Engineer: The target is a Bacteroidota protein with an alkyl hydroperoxide reductase subunit C/thiol specific antioxidant domain, and the binder is a 70-residue minibinder.

Target: MNTLIQHIPVIDLDREPVDLISAYRNKILLIIIYNNDCLGCTGRAIPLAYEFQQTFPSIQVIGIHADFKNREGNKDTIKAVFTSGEVPFPIYIDQHHKVFDQFNAEGTPQWLLISEQGELFRSIFGSQDNAQNRLHYALESLVHGDDTN

Starting binder: MLEYLLNELEELKEEFKESGDEEVFEKLEEAFDKFEELYEKADEDDEEMKLKAQKMMNEASIMYIKMKNQ

Here is the predicted structure of the unmutated complex.
Amino acid sequence: MNTLIQHIPVIDLDREPVDLISAYRNKILLIIIYNNDCLGCTGRAIPLAYEFQQTFPSIQVIGIHADFKNREGNKDTIKAVFTSGEVPFPIYIDQHHKVFDQFNAEGTPQWLLISEQGELFRSIFGSQDNAQNRLHYALESLVHGDDTN
Amino acid sequence: MLEYLLNELEELKEEFKESGDEEVFEKLEEAFDKFEELYEKADEDDEEMKLKAQKMMNEASIMYIKMKNQ
Repeated sequence: MNTLIQHIPVIDLDREPVDLISAYRNKILLIIIYNNDCLGCTGRAIPLAYEFQQTFPSIQVIGIHADFKNREGNKDTIKAVFTSGEVPFPIYIDQHHKVFDQFNAEGTPQWLLISEQGELFRSIFGSQDNAQNRLHYALESLVHGDDTN
Repeated sequence: MLEYLLNELEELKEEFKESGDEEVFEKLEEAFDKFEELYEKADEDDEEMKLKAQKMMNEASIMYIKMKNQ
């Protein structure tokens, strides 16, 4: 059922290549694919991802800025959204929206929940209440198993 | 029109920052949703206005989350 992910090729904010699968081996990953042009991404989804990081301290939250034509990100523009000037979790850049396409994202924000074994557990679109509830349920399931209390 | 919404966002953000009132935060979320809708329909590319709205909403949201986790 779940697809084993071989690679997630991105660049970091210093523009060095990174494969997120190799870099975060044996971690539950919550990845948000977003774009600064998407107001729902920066205004709702990034804070939600920050909240999940607090709620599930065992997961690794990762942001990926998907670069579309005329909507490319860089270190300065990505950090400018945050009052402190520091990112709330590691953020990488998806040049030419390759990762966005790799996972057949519906749009931004797109969430990828990846198991410790590197399997895609869920792919969820959106930042509104429906997506938020689905994300919370999926995280509980993956982190704590099917034993819902 | 967008400028009016941006001013409303700023006022609500400052009110929330001072009060910590959850109802004020809810109003701020509603104002942001309306700003988003109108900004996208206006087909404008005002990077300064967009960044200001994003930064205000992000700041308030992180503050709200930290308050809940105390």

Where do they meet?

Analyst: The binder's second and third helices cover a helical stretch of the target from L39 to T55, along with A80 and loop residues N36, D37, R71 and V81 to T83. All structures and outcomes here come from computation, not from experiment.

Engineer: Each design edits the parent, the best binder so far. What does L51N do?

Analyst: It is predicted to be deleterious. Binder L51 rests against target A80 and V81, while polar asparagine finds no lasting contact on that nonpolar patch.

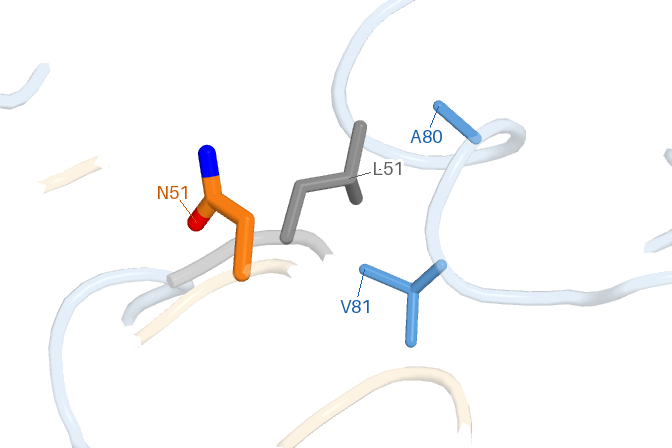
L51N near target A80 and V81, with the old side chain gray, the new one orange and target residues blue. These views use one predicted model apiece and draw its polar contacts as dashes; some don't hold up in repeat predictions, and the text doesn't count them.

Engineer: And K50H with M57P?

Analyst: Computed binding goes down sharply, and no reliable pose emerges. In the parent, K50 pairs with target D37 and touches L39, while M57 covers target G43. Proline may disrupt the third helix, but the two effects can't be separated.

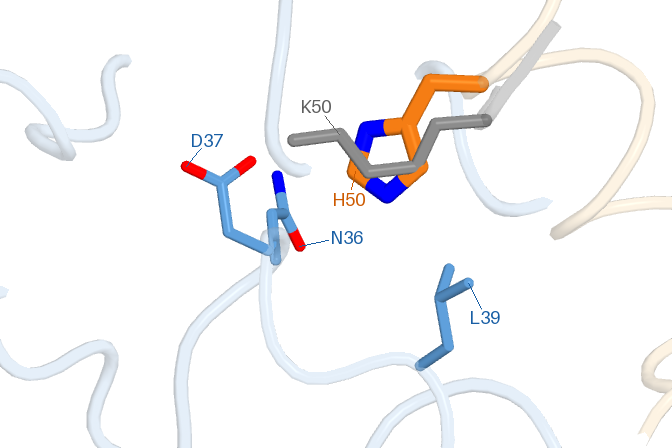
K50H beside target N36, D37 and L39.

Engineer: What about F32I, in the second helix?

Analyst: It comes out far behind in the prediction. The phenylalanine lies across target L39 and G43, whereas isoleucine only grazes target R44, and binder E36 loses its hydrogen bond to the target's G40 backbone. Glycine leaves an open surface that a broad ring probably covers better.

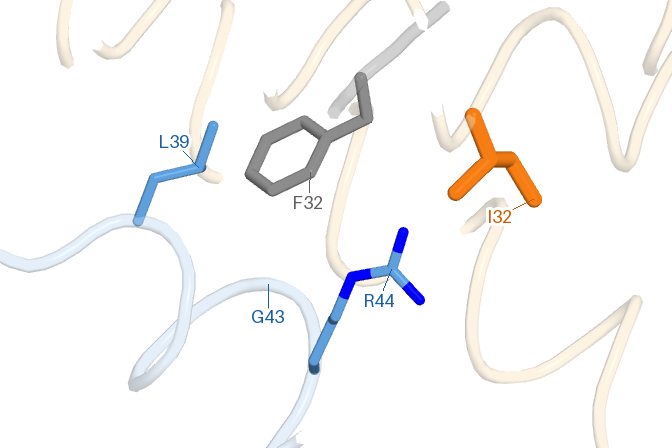
F32I with target L39, G43 and R44.

Engineer: How do F35L and Q54F fare together?

Analyst: They are expected to reduce affinity greatly, leaving the binder's placement uncertain. Both original residues touch target L39. Binder Q54 also hydrogen-bonds to target T42 and the N36 backbone, which a phenylalanine side chain cannot do, though either edit could be responsible.

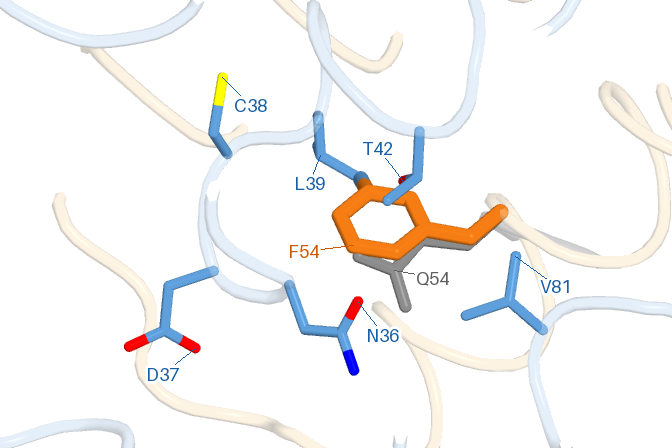
Q54F among target N36, D37, C38, L39, T42 and V81.

Engineer: What happens with L51A?

Analyst: It is predicted to be strongly deleterious, with no dependable pose. Alanine is nonpolar but presumably too short to replace leucine against target A80 and V81.

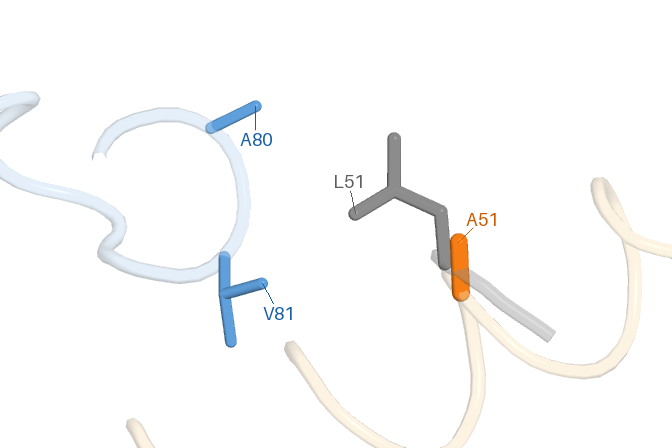
L51A facing target A80 and V81.

Engineer: And D33E?

Analyst: That is predicted to be neutral. The salt bridge to target R44 fades to a marginal contact, suggesting that it is dispensable, perhaps because binder E36 also pairs with that arginine.

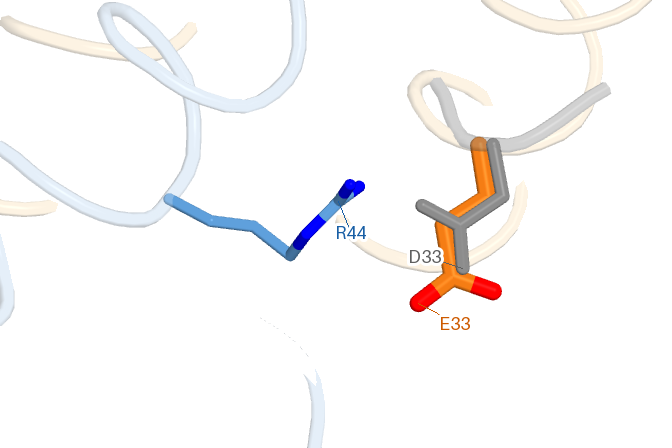
D33E next to target R44.

Engineer: What does N69H do, near the binder's C-terminus?

Analyst: Computed binding goes up. Asparagine only brushes target Q54, but histidine lies against target E51, Q54 and T55 and hydrogen-bonds to E51. A polar ring seems to suit this polar edge. The design becomes the parent.

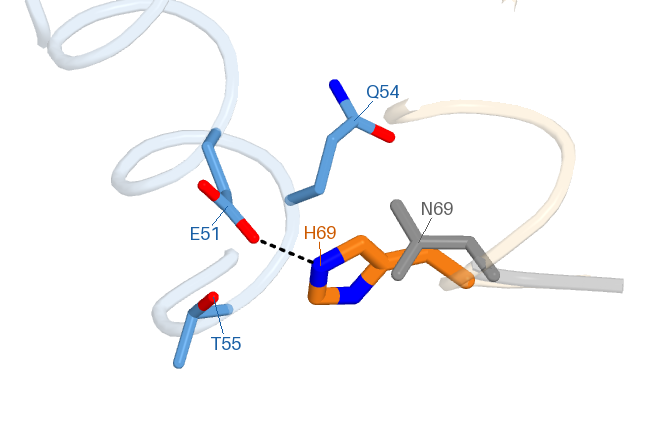
N69H alongside target E51, Q54 and T55.

Engineer: Then F32K with H69Q?

Analyst: The pair is expected to reduce affinity substantially. Lysine gives up the ring's contacts with target L39 and G43 and brings a positive charge near target R44. Glutamine keeps just a faint contact with target Q54. Both plausibly contribute.

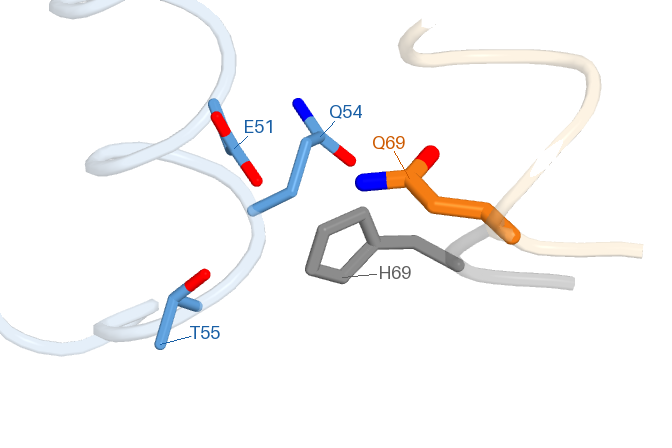
H69Q with target E51, Q54 and T55.

Engineer: How about K50E, a charge reversal?

Analyst: It comes out ahead in the prediction. Lysine's salt bridge with target D37 goes, and glutamate sits near that like charge. However, both E50 and binder E47 now form salt bridges with target R71, which apparently outweighs the cost. The parent now carries N69H and K50E.

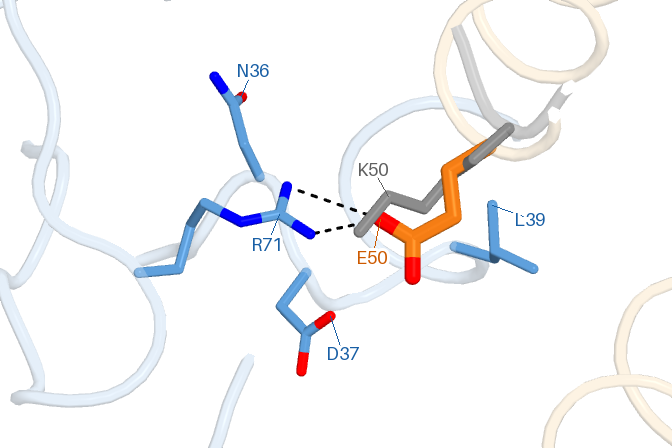
K50E among target N36, D37, L39 and R71.

Engineer: What does L51D do to that parent?

Analyst: Computed binding goes down steeply. Aspartate makes no stable target contact where leucine meets A80 and V81. Together with asparagine and alanine, this suggests the position needs both bulk and nonpolar character.

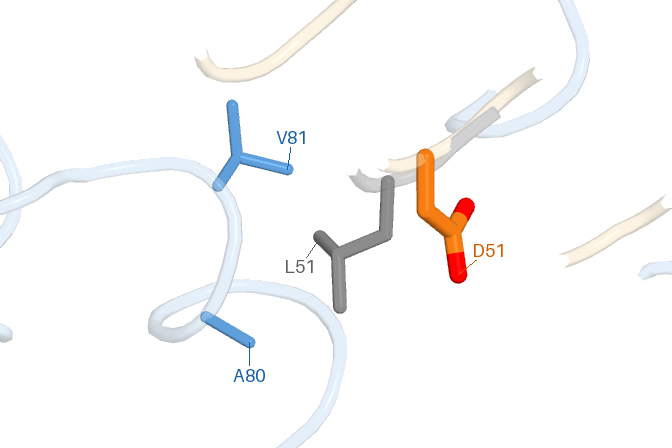
L51D opposite target A80 and V81.

Engineer: And K66R?

Analyst: The prediction leaves it about level with the parent. Lysine leans on target Y50 and arginine hydrogen-bonds to it, so either seems adequate. Lysine stays.

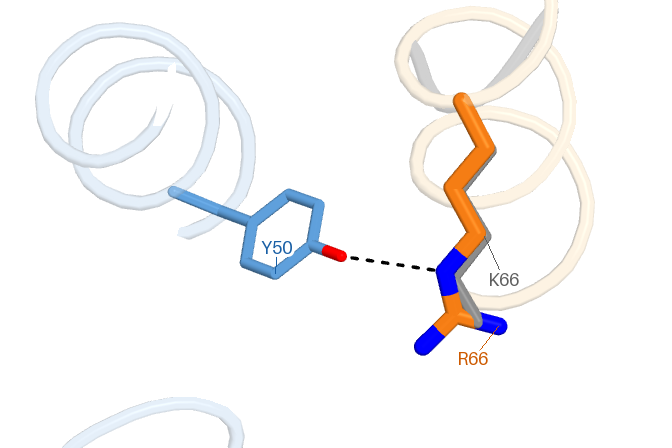
K66R beside target Y50.

Engineer: What about I65F?

Analyst: It is predicted to be highly deleterious. Isoleucine fits against target P47, Y50 and E51. The ring trades Y50 for target L48, and binder K68 loses its salt bridge with target E51. Phenylalanine may be too bulky here.

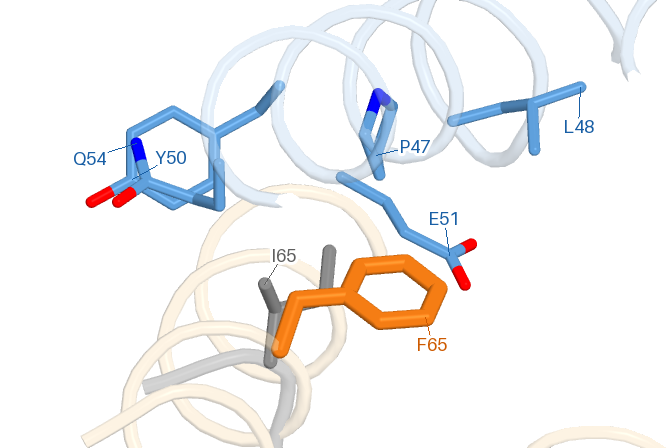
I65F amid target P47, L48, Y50, E51 and Q54.

Engineer: And I62Y, a helical turn earlier?

Analyst: It comes out behind in the prediction. Tyrosine keeps isoleucine's contact with target Y50 and adds target P47, F82 and P88. Yet hydrogen bonds from binder E59 to target T83 and binder H69 to target E51 disappear, so the larger ring may unsettle the helix's fit.

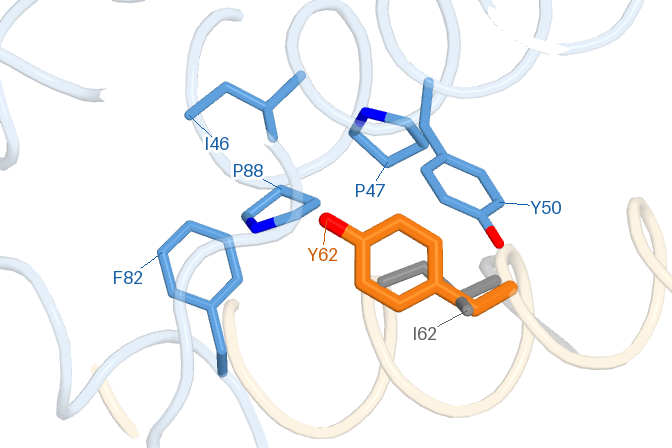
I62Y with target I46, P47, Y50, F82 and P88.

Engineer: How does Q54R fare on the binder?

Analyst: It is expected to reduce affinity severely, and no convincing pose remains. Glutamine nestles against target L39 and T42, hydrogen-bonding to T42 and the N36 backbone. A longer, charged arginine probably cannot reproduce that geometry.

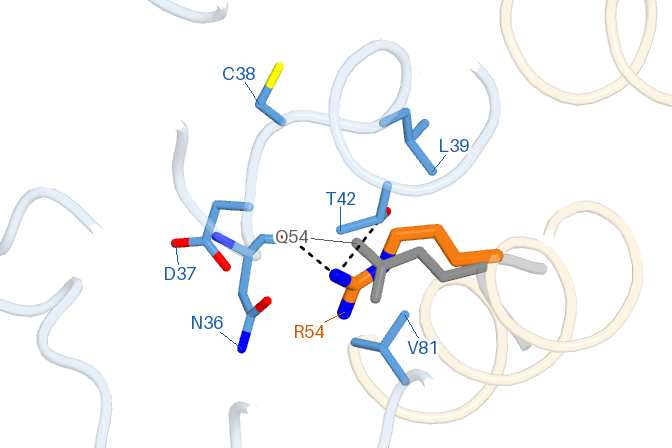
Q54R among target N36, D37, C38, L39, T42 and V81.

Engineer: What about F32V with Y39P?

Analyst: They come out far behind in the prediction, without a trustworthy pose. Both remove aromatic rings that touch target L39, and proline may also distort the second helix. Neither can be singled out.

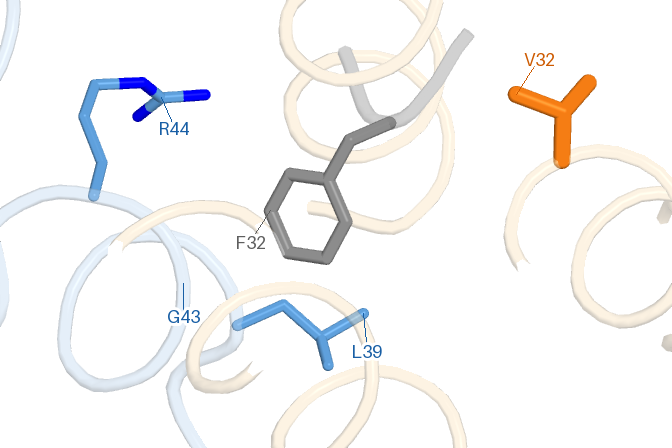
F32V laid onto the parent's pose, with target L39, G43 and R44.

Engineer: And K55Q with N58I?

Analyst: The pair is predicted to be beneficial. Q55 keeps lysine's contact with target T83, touches V81 and hydrogen-bonds to the A80 backbone. I58 gives up asparagine's hydrogen bond to the target's T42 backbone but lies against T42, V81 and F82, a largely nonpolar patch that may suit it. The credit can't be divided, and both edits are kept.

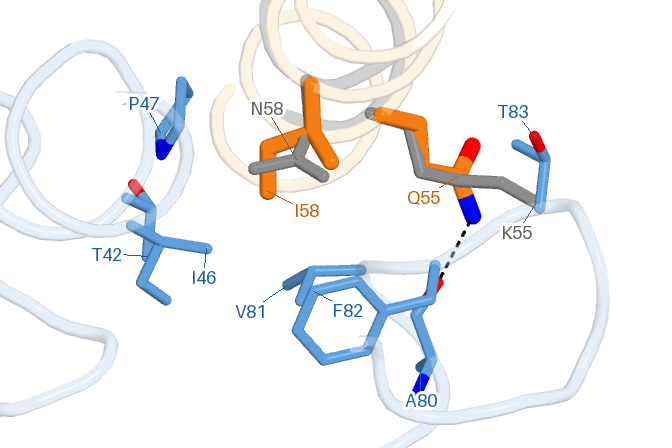
N58I and K55Q with target T42, I46, P47, A80, V81, F82 and T83.

Engineer: Which design is best overall?

Analyst: That one, carrying K50E, K55Q, N58I and N69H. It comes out far ahead of the start in the prediction, with a confidently modelled interface.

Final binder: MLEYLLNELEELKEEFKESGDEEVFEKLEEAFDKFEELYEKADEDDEEMELKAQQMMIEASIMYIKMKHQ

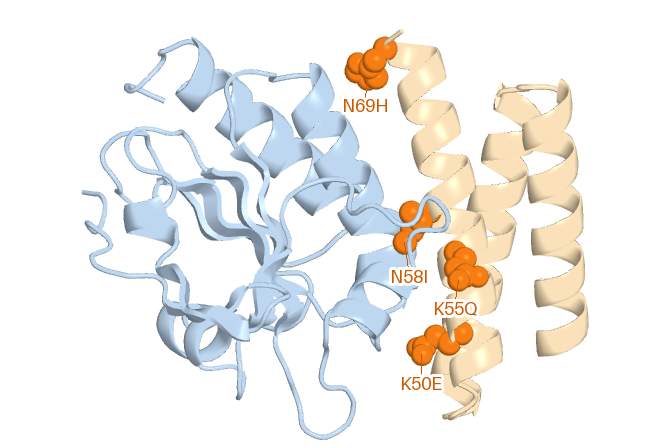
The final complex, with the target pale blue, the binder pale orange and side chains that differ from the start as orange spheres.

Engineer: So what does this target want from a binder?

Analyst: The predictions favor a nonpolar core: binder F32's ring over target L39 and G43, L51 against target A80 and V81, and compact isoleucines at 62 and 65 along target Y50. Binder F35 and Y39 also surround target L39, though neither is edited alone.

Among polar contacts, they favor glutamine at binder 54 for target N36 and T42, glutamates at 47 and 50 facing target R71, and histidine at 69 by target E51. Q55 and I58 are favored as a pair near target V81, while binder positions 33 and 66 tolerate conservative swaps.

They disfavor replacing the ring at binder 32, small or polar residues at 51, arginine at 54, aromatics at 62 or 65, and probably proline within either helix.